Biochemist: The target is a vinculin-binding site-containing protein from bony vertebrates, possibly just one domain of it: MFVSSLQLDEGTSPEPEGSFVDYQTTMVKYSKAIAVTAQEMMTKSVTCPEELGCLASQVTTDYSQLALQGRLAAHTAEPEEIGFQIKTGVQELGHGCIFLVQKAGALQITPSDSYTKRELIECARTVTEKVLDCRRGLPSQ

The starting binder is an antibody Fv: VH: QVQLVQSGAEVKKPGSSVKVSCKASGGTFRYAAVHWVRQAPGQGLEWIGRIIPVNGKTNYNQKFKGRATITADKSTSTAYMELSSLRSEDTAVYYCARLDPGFEAYLAYWGQGTLVTVSS VL: QIQLTQSPSSLSASVGDRVTITCSASSSSRWLYWYQQKPGKAPKAWIYYGSNLASGVPSRFSGSGSGTDYTLTISSLQPEDFATYYCQQYGKKPWTFGGGTKVEIK

Predicted structure:
Amino acid sequence: MFVSSLQLDEGTSPEPEGSFVDYQTTMVKYSKAIAVTAQEMMTKSVTCPEELGCLASQVTTDYSQLALQGRLAAHTAEPEEIGFQIKTGVQELGHGCIFLVQKAGALQITPSDSYTKRELIECARTVTEKVLDCRRGLPSQ
Amino acid sequence: QVQLVQSGAEVKKPGSSVKVSCKASGGTFRYAAVHWVRQAPGQGLEWIGRIIPVNGKTNYNQKFKGRATITADKSTSTAYMELSSLRSEDTAVYYCARLDPGFEAYLAYWGQGTLVTVSS
Amino acid sequence: QIQLTQSPSSLSASVGDRVTITCSASSSSRWLYWYQQKPGKAPKAWIYYGSNLASGVPSRFSGSGSGTDYTLTISSLQPEDFATYYCQQYGKKPWTFGGGTKVEIK
């Protein structure tokens, strides 16, 4: 199962009906939801692997919404480096989400496989890092 | 966590050049723009220019075009700003700042600043 | 280039006061940012795109405005809010800063 929004920056955008701040605020909301779900997937990979399918579906749905909002935000961003950064960040997060969903599917097939659990946990950490990458330069508590 | 560490203070003669470094650690260096901003003593902030490290694309404040050169070395995660033909009015603290590579896209990370003093 | 005029250049207020700082642009720019700077320190991003608080900024701060006129408001001034506040436009190159507003606590 692949996230189809990875190619959202290929030059065709819907006509914007909102403002940059509306799109950015909404995509930030979905990015935080993805990070929360990824954290829960790490826990459930150990305690309750049968729930991973539902959680992977949540990641996929939230990413699709984030990618839509990100496309609109990038289109309305007047400074080119902001638009470029949003597109790049959405693509990087999409790659992370693809791997996370793939590992969730694999672990559902073989729930006791400790190698697949470890890979899922690393994918979830990667997704979390792409969402929270710049914890403001402040030390993590 | 992202940190930007700049090179140390410098004292320069008029007509010479200075090259200030800005090393990034933590987070992604490649695609978030790195900006250079200066602040003369007791004065406000002045944008010099920026670079996008992944493609090397630069933009400069026209005031500094011909004198400022901004580069990045991805292998060392370091950006540089070189200012030539220095004058006394170039005496300032020079800051590097980086866009938050997340989706909030503002200058979230600032280096500690580098004092450049130009005196004869 | 867009010139940004901040008003006032300095002010003194008591803890608990409502403080408002203005930034007027010479032409319309929606890409308006605010920074807080304390003496001897680098600026900190405070408000981005007119009204969004940067991470860690207390909710007593707000930003508003559109077009050429923007404000930063502190609803109940605290001792740690002593600083200089700069607006910046990030829409049209060269990106420019306002002259700053120094906020002092009485």

How does it sit?

Structural biologist: Every structure and outcome here is computed, with no experiment behind it. HC and LC mark the antibody's heavy and light chains, each numbered sequentially. Both converge on target Glu81: HC Arg50 forms salt bridges to it and neighboring Glu80, while LC Tyr90 hydrogen-bonds to it. HC Phe103, in CDR-H3, lies against the target helices carrying Met27 and Val90, and LC Trp31 covers target Phe20 and Pro79.

Biochemist: What happens with HC Glu104→Leu and LC Tyr90→Leu?

Structural biologist: The glutamate has a backbone hydrogen bond with target Gln24, and the tyrosine touches target Pro79, Glu81 and Ile82. Predicted binding is about unchanged, so the start remains the parent sequence. HC Leu104 keeps that bond and adds packing against target Gln24 and Leu138, while LC Leu90 loses the bond to target Glu81. Gains and losses may cancel.

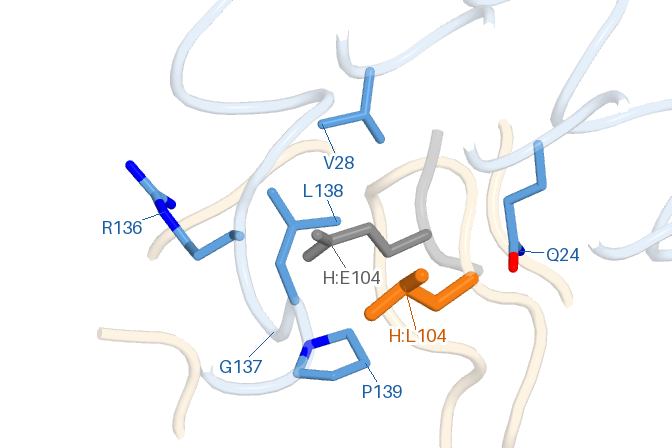
HC Glu104→Leu near target Gln24, Val28 and Leu138, with the old side chain gray, the new one orange and target residues blue. Only one of the repeated predictions is pictured each time, with dashes for its possible hydrogen bonds; the text counts only contacts that most of the models share.

Biochemist: And HC Leu99→Tyr with LC Tyr33→Trp?

Structural biologist: The leucine rests against target Glu81, and the tyrosine grazes target Ile82. This variant badly underperforms in silico. It has no reliable placement, so crowding by the larger side chains is only a guess.

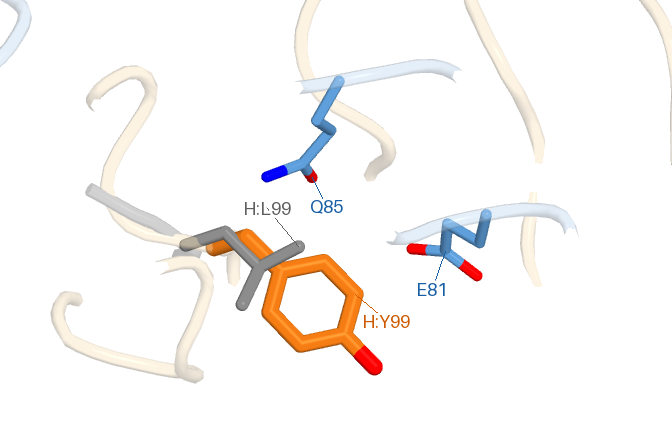
HC Leu99→Tyr near target Glu81 and Gln85.

Biochemist: What about HC Asp100→Ile, HC Tyr106→Arg and LC Tyr90→Trp?

Structural biologist: HC Asp100 has a backbone hydrogen bond with target Gln85, HC Tyr106 has no lasting contact, and LC Tyr90 bonds to target Glu81. The combination is computed to be unfavorable. Its docking is too uncertain to reveal which replacement is responsible.

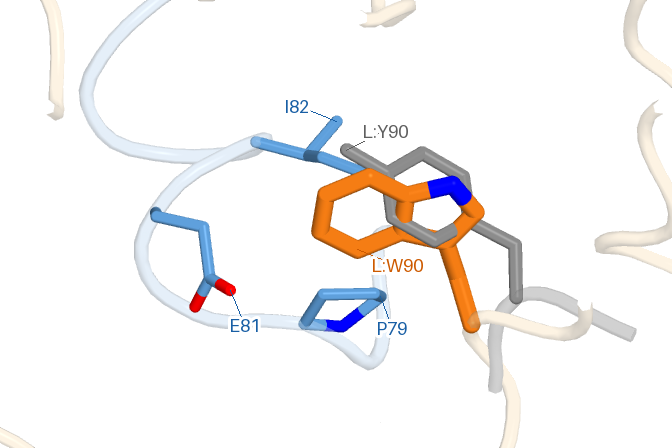
LC Tyr90→Trp near target Pro79, Glu81 and Ile82.

Biochemist: Suppose HC Glu104→Leu and LC Tyr90→Leu come with LC Arg30→Lys?

Structural biologist: The glutamate and tyrosine bond to target Gln24 and Glu81, and the arginine brushes target Ser19. Predicted binding is stronger, and this becomes the parent sequence. The antibody shifts: HC Leu104 meets target Gln24, Gly137 and Leu138, and LC Lys93 gains a salt bridge to target Glu81. Only LC Lys30 distinguishes this variant from the earlier pair, so it appears to tip the balance, perhaps indirectly, since it makes no stable contact.

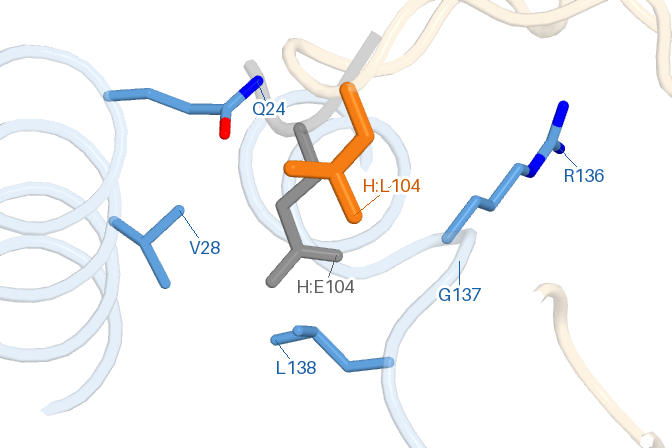
HC Glu104→Leu near target Gln24, Gly137 and Leu138.

Biochemist: How does HC Leu99→Val fare?

Structural biologist: The leucine still lies against target Glu81. Predicted binding is far weaker, with no dependable pose. Valine is also hydrophobic, but shorter and branched nearer the backbone, so leucine's particular shape probably matters.

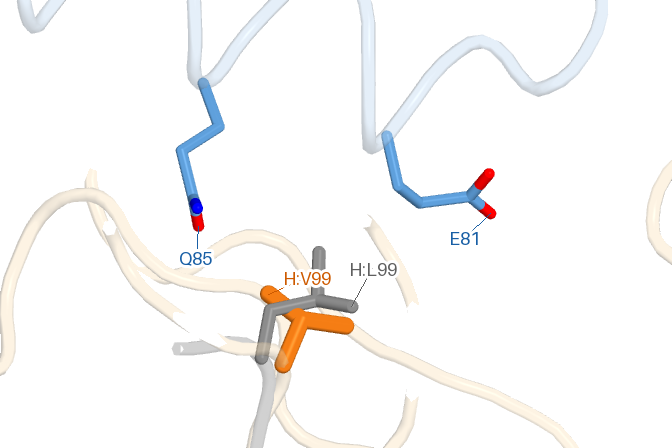
HC Leu99→Val laid onto the parent's pose, near target Glu81 and Gln85.

Biochemist: And LC Tyr48→Phe with LC Ser55→Asn?

Structural biologist: The framework tyrosine has no persistent contact, and the serine just reaches target Gly137. The variant is level by the score and is not kept. Neither new residue engages the target steadily, which may explain the tolerance.

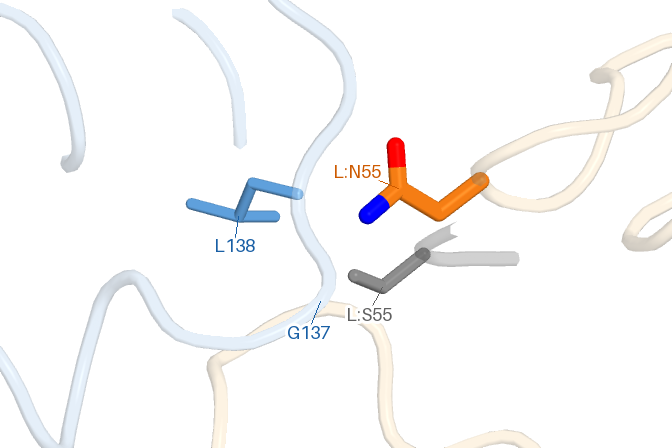
LC Ser55→Asn near target Gly137 and Leu138.

Biochemist: What do HC Arg50→Lys and HC Phe103→His do?

Structural biologist: The arginine pairs with target Glu80 and Glu81, while the phenylalanine touches target Met27, Ile86, Val90 and Cys134. The pair is computed to be highly unfavorable, and no trustworthy pose emerges. Polar histidine may suit that hydrophobic patch poorly, and lysine lacks arginine's broad hydrogen-bonding group, but their effects cannot be separated.

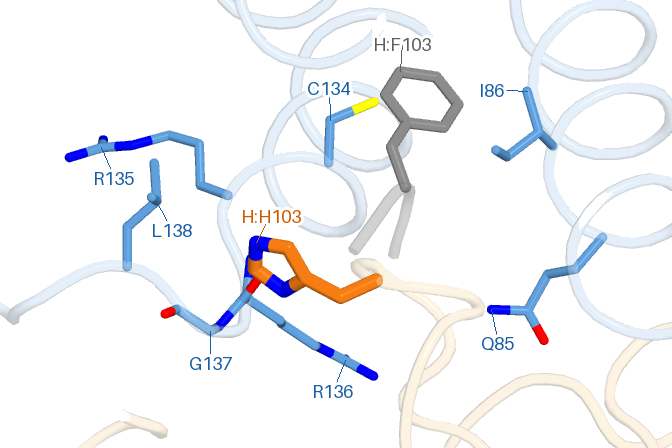
HC Phe103→His laid onto the parent's pose, near target Gln85, Ile86 and Cys134.

Biochemist: What about HC Tyr109→Glu?

Structural biologist: The tyrosine skims target Arg136. Predicted binding hardly moves, and the parent sequence stays. The glutamate forms no lasting contact, so an opposite charge nearby apparently does not ensure a salt bridge.

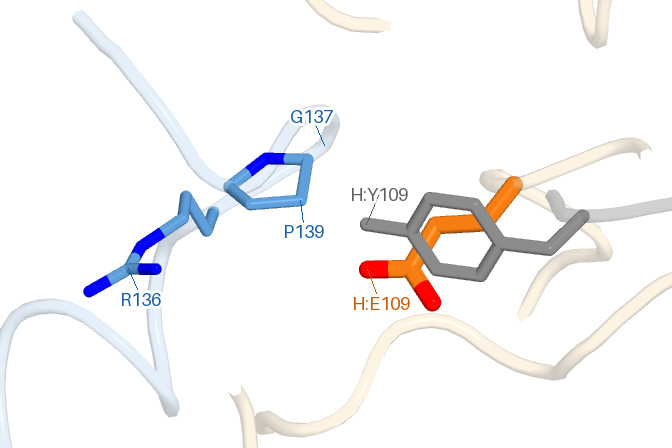
HC Tyr109→Glu near target Arg136, Gly137 and Pro139.

Biochemist: And LC Pro94→Thr?

Structural biologist: This CDR-L3 proline has no regular contact with the target. The variant outperforms in silico and becomes the parent sequence. Threonine makes no steady contact either, but the pose shifts. HC His35 now hydrogen-bonds to target Glu81, HC Leu99 reaches target Ile82, and HC Tyr106 meets target Phe20, although HC Arg30 loses a salt bridge to target Glu92. Removing proline's backbone constraint may let the loops settle differently.

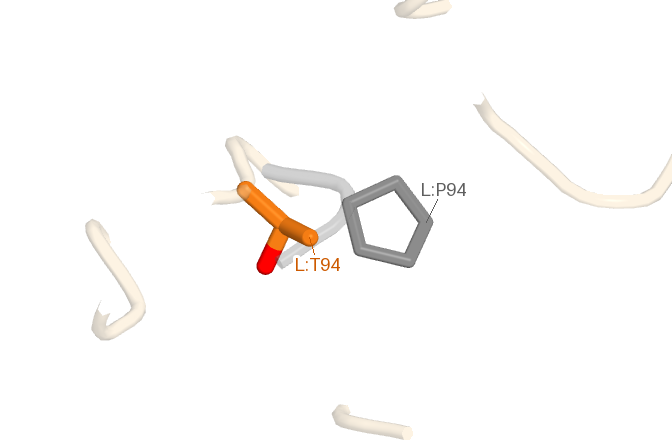
LC Pro94→Thr, with no target residue close enough to draw.

Biochemist: How about HC Asn55→Leu with HC Phe103→Tyr?

Structural biologist: The asparagine has no stable partner, while the phenylalanine touches target Met27, Gly89, Val90 and Cys134. This variant is inferior by the score. HC Leu55 gains target Phe84, but in the shifted pose HC Tyr103 leaves target Met27 and Val90 for Gln85 and Ile86. The added hydroxyl may alter how the ring seats, though either replacement could carry the cost.

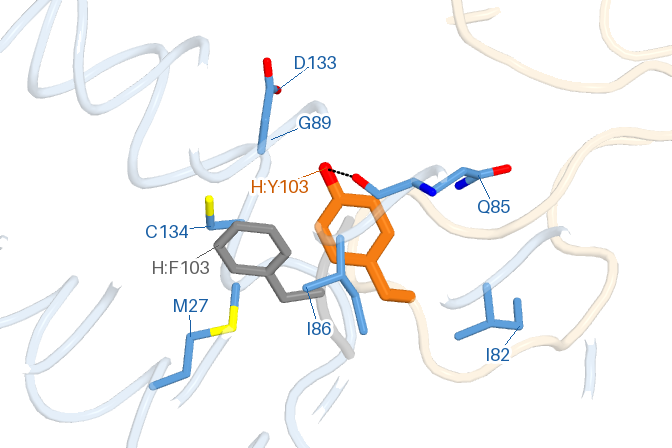
HC Phe103→Tyr near target Met27, Gln85, Ile86 and Cys134.

Biochemist: What comes of HC Ile52→Val, HC Leu99→Pro and LC Leu90→Met?

Structural biologist: HC Ile52 grazes target Phe84, HC Leu99 contacts target Glu81 and Ile82, and LC Leu90 meets target Pro79. Predicted binding is weaker. HC Val52 rests on target Phe84 and LC Met90 adds target Ile82, but HC Pro99 moves to target Gln85, and HC Phe103 loses its backbone bond with target Cys134. Proline may distort CDR-H3, though this variant does not isolate it.

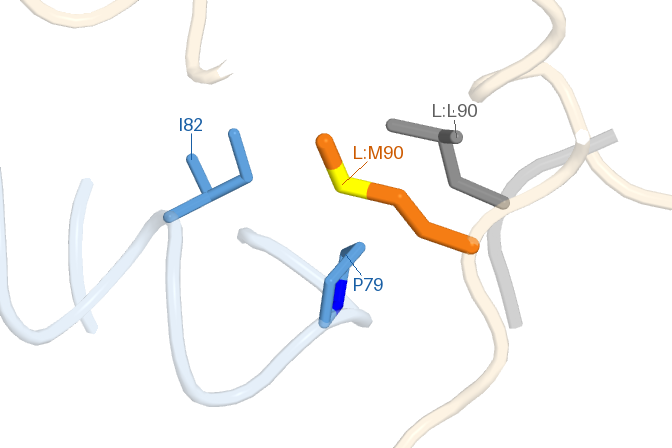
LC Leu90→Met near target Pro79 and Ile82.

Biochemist: And HC Phe103→Tyr with HC Ala105→Gly?

Structural biologist: The phenylalanine occupies the patch around target Met27 and Cys134, and the alanine lightly touches target Gln24 and Gly137. The result is roughly a tie in silico, so the parent sequence stands. As the pose shifts, HC Tyr103 meets target Gln85 and Ile86, HC Gly105 brushes target Ile82, and HC Tyr31 gains a hydrogen bond to target Glu92. Glycine's flexibility may help accommodate the tyrosine.

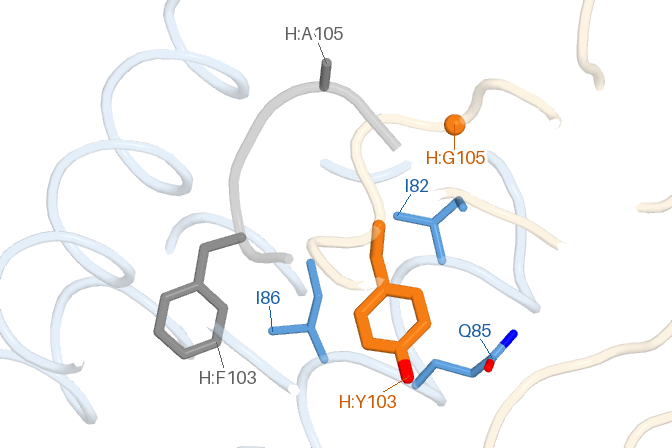
HC Phe103→Tyr and HC Ala105→Gly near target Ile82, Gln85 and Ile86, with the parent laid onto the new pose.

Biochemist: What about HC Tyr31→Arg and HC Val54→Gly?

Structural biologist: The CDR-H1 tyrosine leans on target Thr88, and the valine has no consistent contact. The pair is computed to be favorable and enters the parent sequence. HC Arg31 lies along target Gln85, Thr88 and Gly89 and forms salt bridges to target Glu92 and Asp133. HC Arg30 regains target Glu92, though HC Arg50 loses target Glu80. Matching that acidic patch is a plausible reason, but the glycine may contribute, since neighboring HC Asn55 now contacts target Phe84.

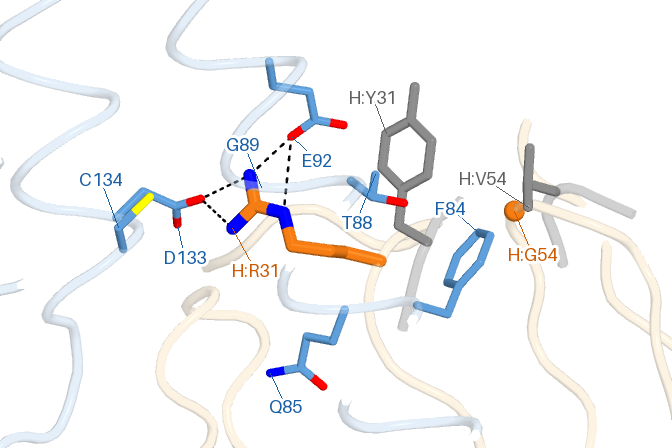
HC Tyr31→Arg and HC Val54→Gly near target Phe84, Glu92 and Asp133, with the parent laid onto the new pose.

Biochemist: And HC Val34→Ile with HC Phe103→Tyr?

Structural biologist: The valine makes no sustained contact, while the phenylalanine sits among target Met27, Leu66, Ile86, Gly89 and Cys134. The variant underperforms in silico. HC Ile34 gains no contact, HC Tyr103 loses target Leu66 and Gly89, and CDR-H3 loses backbone hydrogen bonds with target Gln85 and Gln24. The hydroxyl may displace the loop, although an indirect effect of isoleucine remains possible.

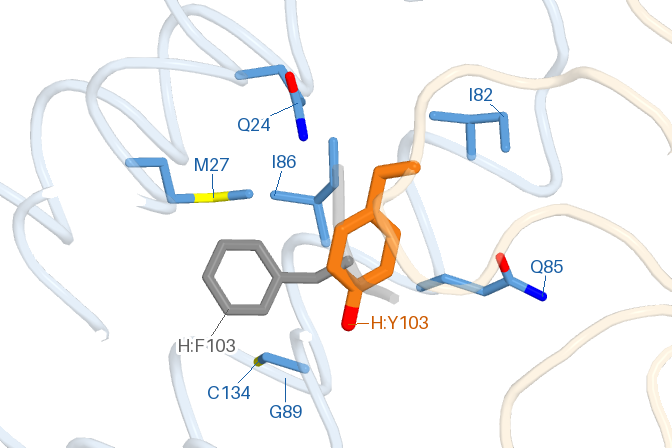
HC Phe103→Tyr near target Met27, Gln85, Ile86 and Cys134, with the parent laid onto the new pose.

Biochemist: Which design comes out best overall?

Structural biologist: It carries HC Tyr31→Arg, Val54→Gly and Glu104→Leu, plus LC Arg30→Lys, Tyr90→Leu and Pro94→Thr. It is far superior to the start by the score, with a confidently predicted interface: VH: QVQLVQSGAEVKKPGSSVKVSCKASGGTFRRAAVHWVRQAPGQGLEWIGRIIPGNGKTNYNQKFKGRATITADKSTSTAYMELSSLRSEDTAVYYCARLDPGFLAYLAYWGQGTLVTVSS VL: QIQLTQSPSSLSASVGDRVTITCSASSSSKWLYWYQQKPGKAPKAWIYYGSNLASGVPSRFSGSGSGTDYTLTISSLQPEDFATYYCQQLGKKTWTFGGGTKVEIK

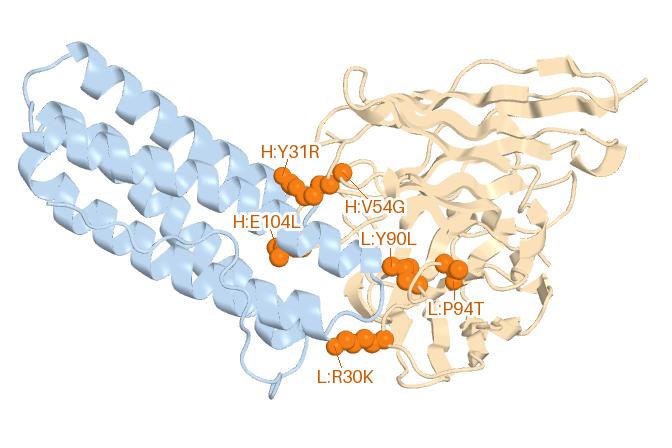
The final complex, with the target pale blue, the binder pale orange and side chains that differ from the start as orange spheres.

Biochemist: So what does this target want from a binder?

Structural biologist: The predictions favor a hydrophobic CDR-H3, with HC Phe103 against target Met27, Leu66 and Ile86, HC Leu104 beside target Gln24 and Val28, and HC Leu99 over target Glu81 and Ile82. Around that core, they favor HC Arg30 and Arg31 facing the acidic patch of target Glu92 and Asp133, hydrogen-bond donors such as HC His35 and LC Trp95 at target Glu81, and aromatic LC Trp31 and Tyr49 on target Phe20. LC Lys30 and Thr94 appear to help indirectly.

They disfavor valine at HC position 99, and variants containing tyrosine or proline there also fall behind. More polar rings at HC position 103 never come out ahead, though they always accompany other replacements. Keeping leucine and phenylalanine at those positions is the choice the predictions best support.